How does a small protein grip a surface that mixes exposed backbone, greasy side chains and plenty of positive charge? Every polar group it buries gives up water and needs a new partner. That is the problem posed by this arginine-rich site on a protein phosphatase 2C domain-containing protein from Nitrobacteraceae.

Target sequence: MTRPDWEWVSASATGTSHIRLGRGCDDSSASIFVVGRNESALVVVCSDGAGSAQRSSIGSRIIVRAFCRNVRSYLHAGGTLAGLSREIACDWLDDMRGRIESASKAEGLVPRDFAATLVGCIVGDTNAKVLHVGDGAAVYRKTNSAEWTVASWPSHGEYASTTYFVTDDPEPSFQLSEIDGSLSELAVFTDGIEHLVLNFSTQSAFPPFFNQMFSSFKPGGVGKNRVLSRHLCNYLNGPSVCDKTDDDKTLVLARRISDVAPQEHL

Starting minibinder, 73 residues: DDDDELFGDNIDLIDYGFVVELNGKDILFSITYDSNDFSNEDSELIAKIFDKAFELVKEILKENGLEDKLKDR

This is the structural model for those sequences.
């Protein structure tokens, strides 16, 4: 018997540069808890729509929805995290590209007009996988550890301003990372806050940020904490963040509920 | 398109579930809901419904000598 054992907080905030241009937020995110035939998992995914692409908000939404669907179908069919290969990841990226191609044809556009990144995390009981295209990152802490670890470092081209996208020709450049062990906390974010939360000189997480964020959470129950998600959105829109970045900002914070047990008083 | 109808604008789906093996095939029993659509009280009721459904399936399997077919995941 499997019960959901994760709580999460999520927010996206439109960048101040986008507001000045009359644009909405081009980031998308999703979080689900999936019960599969052999394994269950938390799924957290973020996608950053390219600022240069006129349909990047649609592209980022297609990517996060397809990621969740592919993971859910995989786990429902009896797939395991150990069995999640690079070949399967390529198939999922091909599915996202095919869906974007269909959407582009429907609008008389091209797939590049839908360019977006991917940070997709799948967290099981004893391991995790991260599928990563472009910038943004995932940071985690293992059960009974104080250490914050970057699961997959943001991927850039030879120049820091070069970003890889799911829509890149002839195929996307991606990372598939494995994490061994049980995770207790996960943070997934787009590049709008990378420099607030990562130390680029050491290629590591900035522990004070994550310690503060996760210490602020009171236990609320399983799934999305809507009150804390609103507070997170207010923080992302606040001057302490907006003075340091003008891009769209997306942050998902997830924690395992270690004290969730079957009721004993039936 | 069709996928947009399955997943709304805010995807926050939650599963409860268990697996039964019959004739070498796995049957996944699950309840799935969008946590955005339900209050904490509703979510507690959903958990209780799932617990009762699990106990019913377990009783039926036991009555048929198949209690060992309920898989641990």
């Amino acid at each position: 018997m499997t019960r959901p054992d994760w709580e999460w907080v999520s927010a996206s905030a439109t960048g101040t540069s986008h507001i000045r241009l009359g644009r909405g937020c081009d980031d998308s995110s999703a979080s689900i808890f999936v019960v599969g035939r052999n394994e269950s998992a938390l799924v957290v995914v973020c996608s950053d729509g390219a600022g240069s692409a006129q349909r990047s908000s649609i592209g980022s939404r297609i990517i996060v929805r397809a990621f969740c669907r592919n993971v859910r179908s995989y786990l429902h069919a009896g797939g395991t995290l150990a069995g999640l290969s690079r070949e399967i990841a390529c198939d999922w990226l091909d599915d996202m590209r095919g869906r974007i191609e269909s959407a582009s044809k429907a609008e008389g556009l091209v797939p590049r007009d839908f360019a977006a990144t991917l940070v997709g995390c799948i967290v099981g009981d004893t391991n995790a996988k991260v599928l990563h295209v472009g910038d943004g990152a995932a940071v985690y802490r293992k059960t009974n550890s104080a250490e914050w670890t970057v699961a997959s470092w943001p991927s850039h081209g030879e120049y820091a301003s070069t970003t890889y996208f799911v829509t890149d020709d002839p195929e996307p450049s991606f990372q598939l990372s494995e994490i061994d062990g049980s995770l207790s906390e996960l943070a997934v974010f787009t590049d709008g806050i990378e420099h607030l939360v990562l130390n680029f000189s050491t290629q590591s997480a900035f522990p004070p940020f994550f310690n503060q964020m996760f210490s602020s959470f009171k236990p609320g129950g399983v799934g999305k904490n809507r009150v804390l998600s609103r507070h997170l959105c207010n923080y992302l829109n606040g001057p302490s963040v907006c003075d340091k970045t003008d891009d769209d900002k997306t942050l998902v914070l997830a924690r395992r509920i270690s004290d969730v047990a079957p009721q004993e008083h039936l | 398109d069709d996928d947009d109808e399955l997943f709304g604008d805010n995807i926050d789906l939650i599963d409860y579930g268990f697996v039964v093996e019959l004739n070498g095939k796995d049957i996944l029993f699950s309840i799935t809901y969008d946590s955005n659509d339900f209050s904490n009280e509703d979510s507690e009721l959903i958990a209780k419904i799932f617990d009762k459904a699990f106990e019913l399936v377990k009783e039926i399997l036991k009555e048929n000598g198949l209690e060992d077919k309920l898989k641990d995941r």

The binder's first strand pairs with the target strand carrying Ser31 and Phe33, while its helices and loops reach the surrounding surface. All structures and binding changes here come from a computational model, not from measurement. Each candidate adds one mutation to the template, the best binder so far.

## Candidate 1: Asp15Tyr

What does an aromatic ring do midway along the first strand?

Prediction: Asp15Tyr is expected to impair binding severely. Asp15 forms a salt bridge with target Arg72 and hydrogen-bonds to the backbone of target Phe33 and Val35. With tyrosine, the binder cannot be placed reliably, perhaps because the ring lacks room. The template stays.

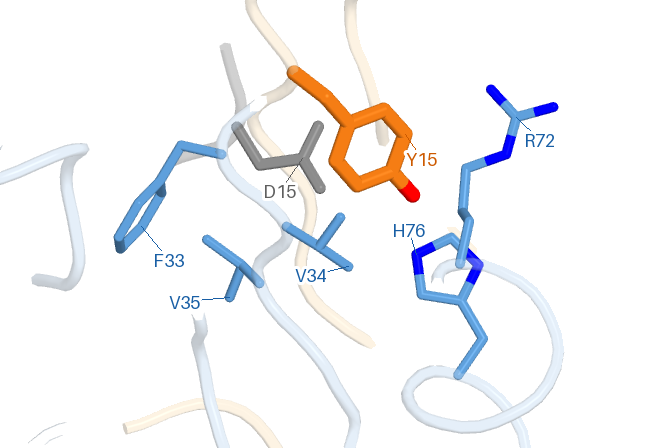
Asp15Tyr near target Phe33, Val35 and Arg72, with the old side chain gray, the new one orange and target residues blue. Only one of the repeated predictions is pictured each time, with dashes for its possible hydrogen bonds; only those that persist from model to model count as bonds in the text.

## Candidate 2: Asp15Ser

How about a small, neutral residue there?

Prediction: Asp15Ser is predicted to improve binding greatly, and becomes the template. The salt bridge goes, but the binder shifts, and Ser15 pairs backbone to backbone with target Val35 as well as Phe33. Binder Asp1 and Asp12 gain salt bridges. A smaller side chain plausibly lets the strands pair more fully.

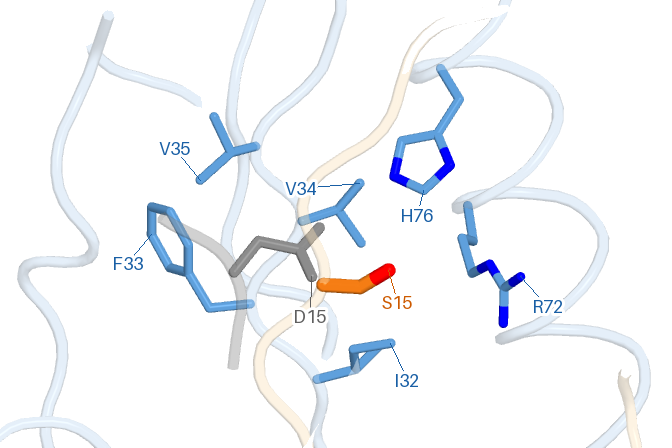
Asp15Ser with target Ile32, Phe33, Val35 and Arg72.

## Candidate 3: Phe18Asp

Can an acid replace a ring farther along this strand?

Prediction: Phe18Asp impairs modelled binding. Phe18 only grazes target His76, whereas Asp18 forms a salt bridge with target Arg37. However, binder Val19 leaves target His76, and binder Asn36 loses its hydrogen bond to target Lys224. The rearrangement may cost more than the charge pair earns, so Phe18 stays.

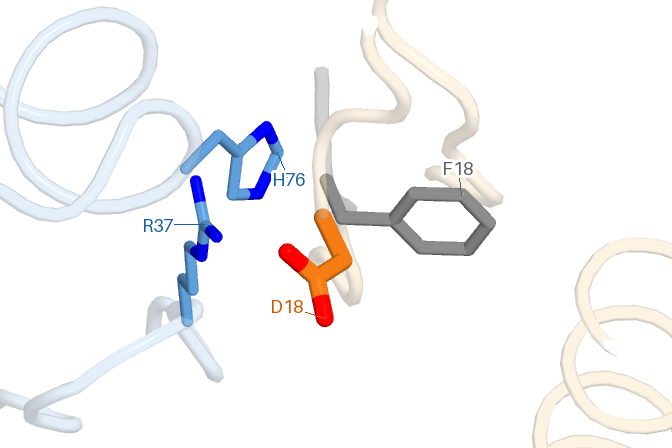
Phe18Asp with target Arg37 and His76.

## Candidate 4: Asp3Thr

What if the first helix gives up a negative charge?

Prediction: Asp3Thr leaves computed binding about the same and is not kept. Neither residue holds a steady contact with the target. Binder Asp1 loses salt bridges to target Arg69 and Arg99, suggesting that these contribute little.

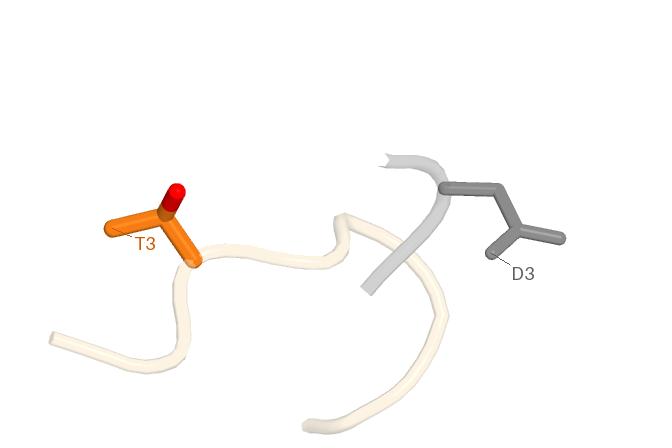
Asp3Thr, with the old binder overlaid on the new pose and no target residue near enough to draw.

## Candidate 5: Asp12Thr

Does the same swap suit the start of the first strand?

Prediction: Asp12Thr is predicted to impair binding sharply. Asp12 hydrogen-bonds to target Trp8 and forms a salt bridge with target Lys224; threonine merely rests against that lysine. Although threonine generally favors strands, it apparently cannot replace a carboxylate serving two partners. Asp12 remains.

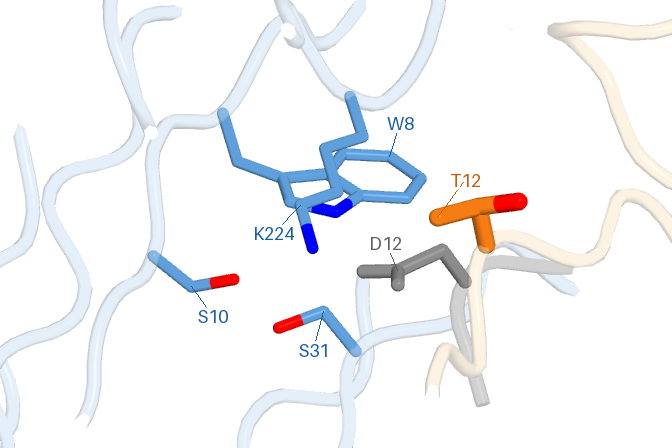
Asp12Thr with target Trp8, Ser10, Ser31 and Lys224.

## Candidate 6: Lys71Glu

What follows from reversing a charge in the binder's tail?

Prediction: Modelled binding is impaired by Lys71Glu, so the template holds. Lys71 lies against target Ala77, while Glu71 makes a backbone hydrogen bond with target Arg37. Binder Arg73 loses its contacts with target Tyr74, Ala77 and Gly79, which may outweigh the new bond.

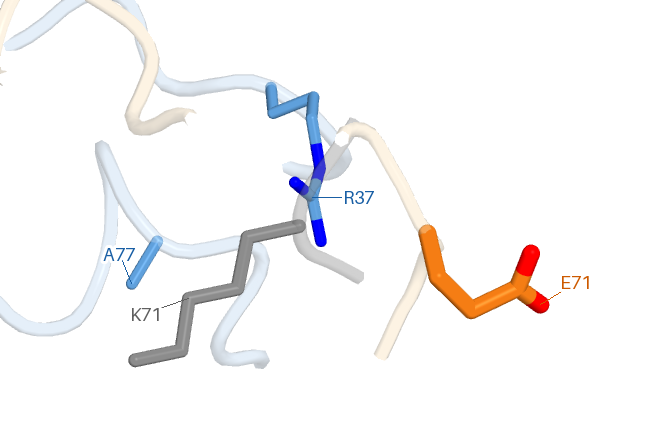
Lys71Glu with target Arg37 and Ala77.

## Candidate 7: Ser43Lys

How does a long, basic side chain fare in the second helix?

Prediction: Ser43Lys is expected to improve binding, and joins Asp15Ser in the template. Serine has no lasting target contact, but lysine hydrogen-bonds to the backbone of target Val222. Its reach probably matters: even a positively charged surface offers carbonyl oxygens to an amine.

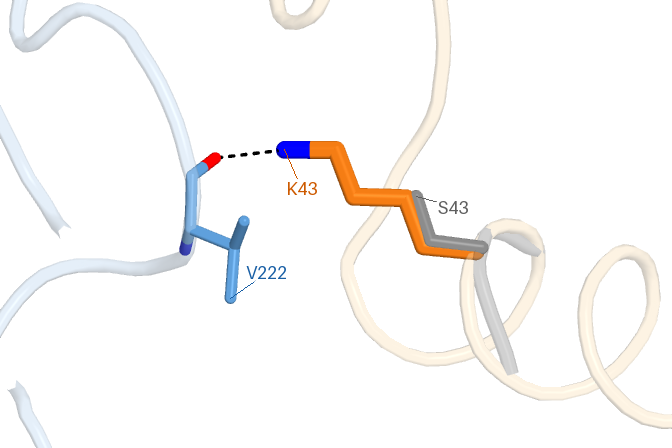
Ser43Lys with target Val222.

## Candidate 8: Ala47Tyr

What about a ring one helical turn along?

Prediction: Ala47Tyr makes little difference to computed binding. Alanine touches target Arg3; tyrosine also reaches target Thr2 and hydrogen-bonds to the backbone of target Met1. Contacts with a potentially mobile chain end may be worth little, or be offset by losses elsewhere. Ala47 stays.

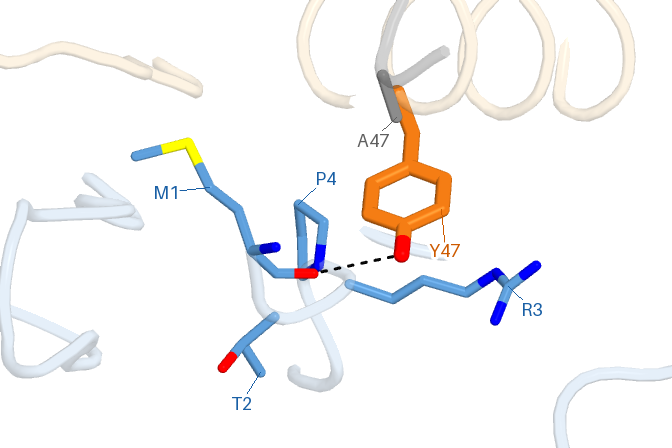
Ala47Tyr with target Met1, Thr2, Arg3 and Pro4.

## Candidate 9: Lys71Arg

Does it matter which base the tail carries?

Prediction: With Lys71Arg, predicted binding is essentially unchanged, and lysine is retained. In this template Lys71 only brushes target Arg37 and Ala77. Arginine makes a backbone hydrogen bond with the former and leans on the latter. Given the glutamate result, this position may prefer a base to an acid.

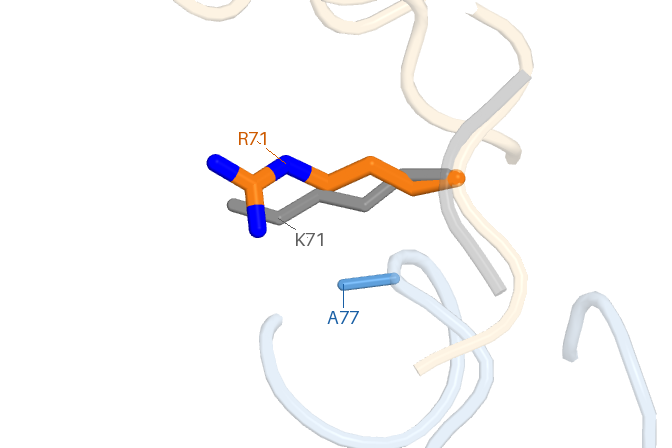
Lys71Arg with target Ala77.

## Candidate 10: Ile14Tyr

Can the first strand trade a branched hydrocarbon for a phenol?

Prediction: Ile14Tyr is predicted to impair binding. Isoleucine nestles against target Pro4 and Val222. Tyrosine instead meets target Trp8 and Phe33 and hydrogen-bonds to target Asp5 and Gly223. The compact nonpolar fit seems more valuable than these added contacts, and Ile14 is kept.

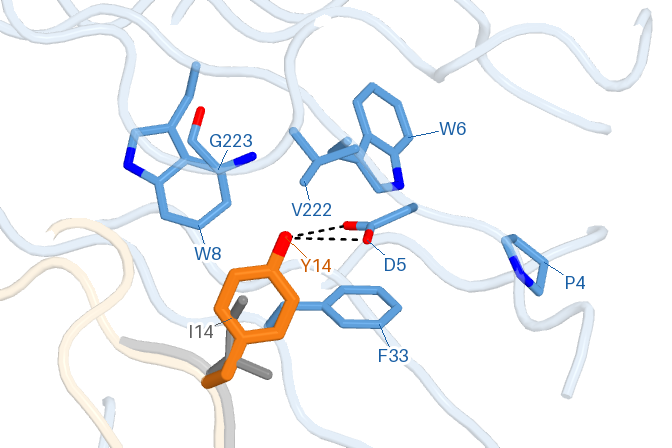
Ile14Tyr with target Pro4, Asp5, Trp8, Phe33, Val222 and Gly223.

## Candidate 11: Asn40Phe

What does a hydrophobic residue do early in the second helix?

Prediction: Asn40Phe has no appreciable effect on modelled binding and is set aside. Asparagine skims the target loop from Gly220 to Val222, and phenylalanine finds no stable partner. The position appears peripheral.

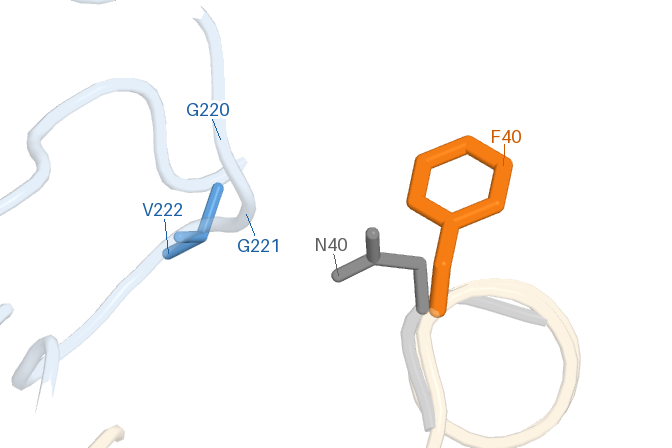
Asn40Phe with target Gly220, Gly221 and Val222.

## Candidate 12: Ser35Leu

Does leucine suit the loop after the binder's second strand?

Prediction: Ser35Leu greatly impairs computed binding and is dropped. Serine sits against target Gly223 and hydrogen-bonds to the backbone of target Lys224. The leucine variant has no dependable bound arrangement, so bulk and the missing hydroxyl are only possible explanations.

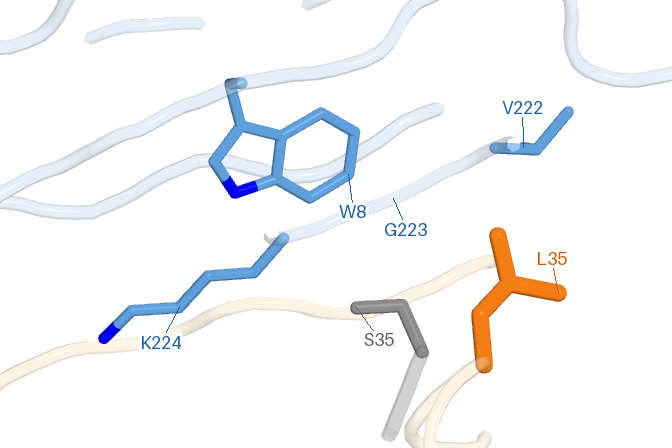
Ser35Leu with target Trp8, Gly223 and Lys224.

## Candidate 13: Ser35Asn

And a polar amide in that spot?

Prediction: Ser35Asn is also expected to impair binding heavily. Asparagine still touches target Gly223 but loses the bond to target Lys224, and binder Asp12 no longer packs against target Trp8. Polarity alone seems insufficient without suitable geometry. Serine stays.

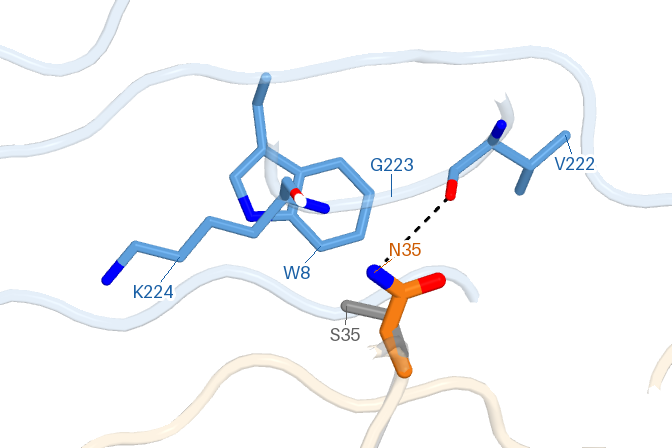
Ser35Asn with target Trp8, Gly223 and Lys224.

## Candidate 14: Phe18Trp

What happens when the first strand's phenylalanine becomes a larger aromatic?

Prediction: Phe18Trp strongly impairs predicted binding and is not adopted. Either ring makes only glancing contact with target His76, so local contacts do not explain the drop. The cost may be indirect: binder Val19 leaves target His76, and binder Arg73 loses backbone pairing with target Ala77.

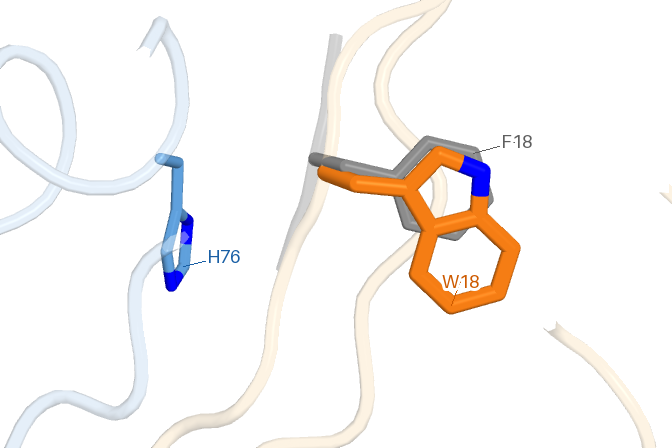
Phe18Trp with target His76.

## Candidate 15: Ser35Thr

How does the loop respond to a methyl group added to its serine?

Prediction: Ser35Thr leaves modelled binding roughly level, and the template stands. Threonine preserves the contact with target Gly223 and the bond to target Lys224, and also touches target Trp8. Alongside leucine and asparagine, this suggests that a hydroxyl close to the backbone is what counts.

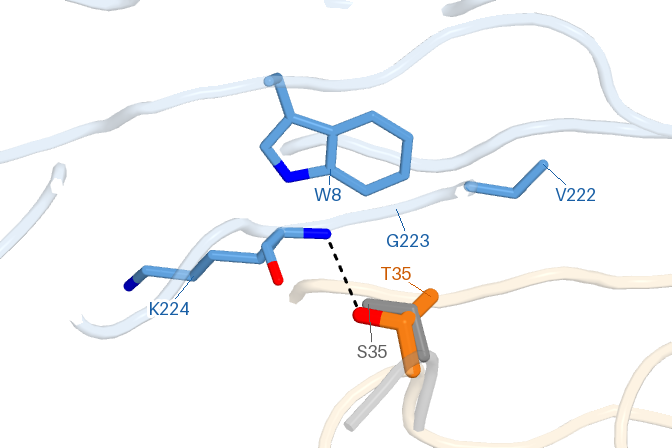
Ser35Thr with target Trp8, Gly223 and Lys224.

## What this target wants

The best design overall is Asp15Ser/Ser43Lys, predicted to bind far better than the start, with a confidently modelled interface.

Final sequence: DDDDELFGDNIDLISYGFVVELNGKDILFSITYDSNDFSNEDKELIAKIFDKAFELVKEILKENGLEDKLKDR

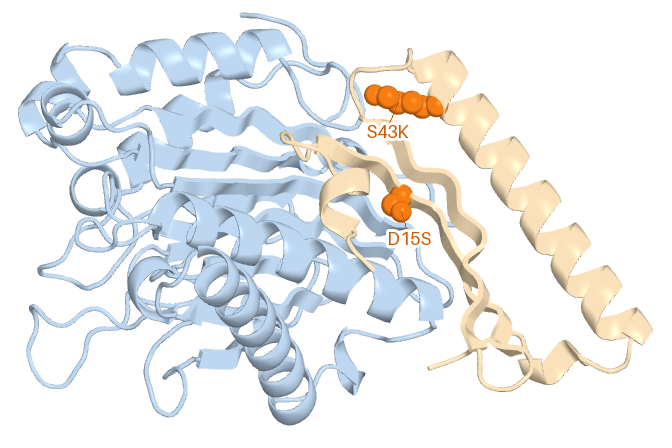
The final complex, with the target pale blue, the binder pale orange and the Asp15Ser/Ser43Lys side chains as orange spheres.

The predictions favor a binder whose residues 11 to 17 pair with the target backbone at Ser31, Phe33 and Val35. Along that binder stretch, they prefer aspartate at 12 for target Trp8 and Lys224, a compact hydrophobe such as isoleucine at 14, and a small serine at 15.

They also favor hydrogen bonds to the backbone of the target's Val222 to Lys224 loop, supplied by serine or threonine at binder position 35 and lysine at 43. Phenylalanine is the best residue tried at binder position 18, either base serves at 71, and the swaps at 3, 40 and 47 matter little.

The choices to avoid, on these predictions, are tyrosine at 14 or 15, threonine at 12, leucine or asparagine at 35, tryptophan at 18, and acids at 18 or 71. Despite the target's many arginines, side-chain fit and backbone hydrogen bonding appear to be better guides than added negative charge.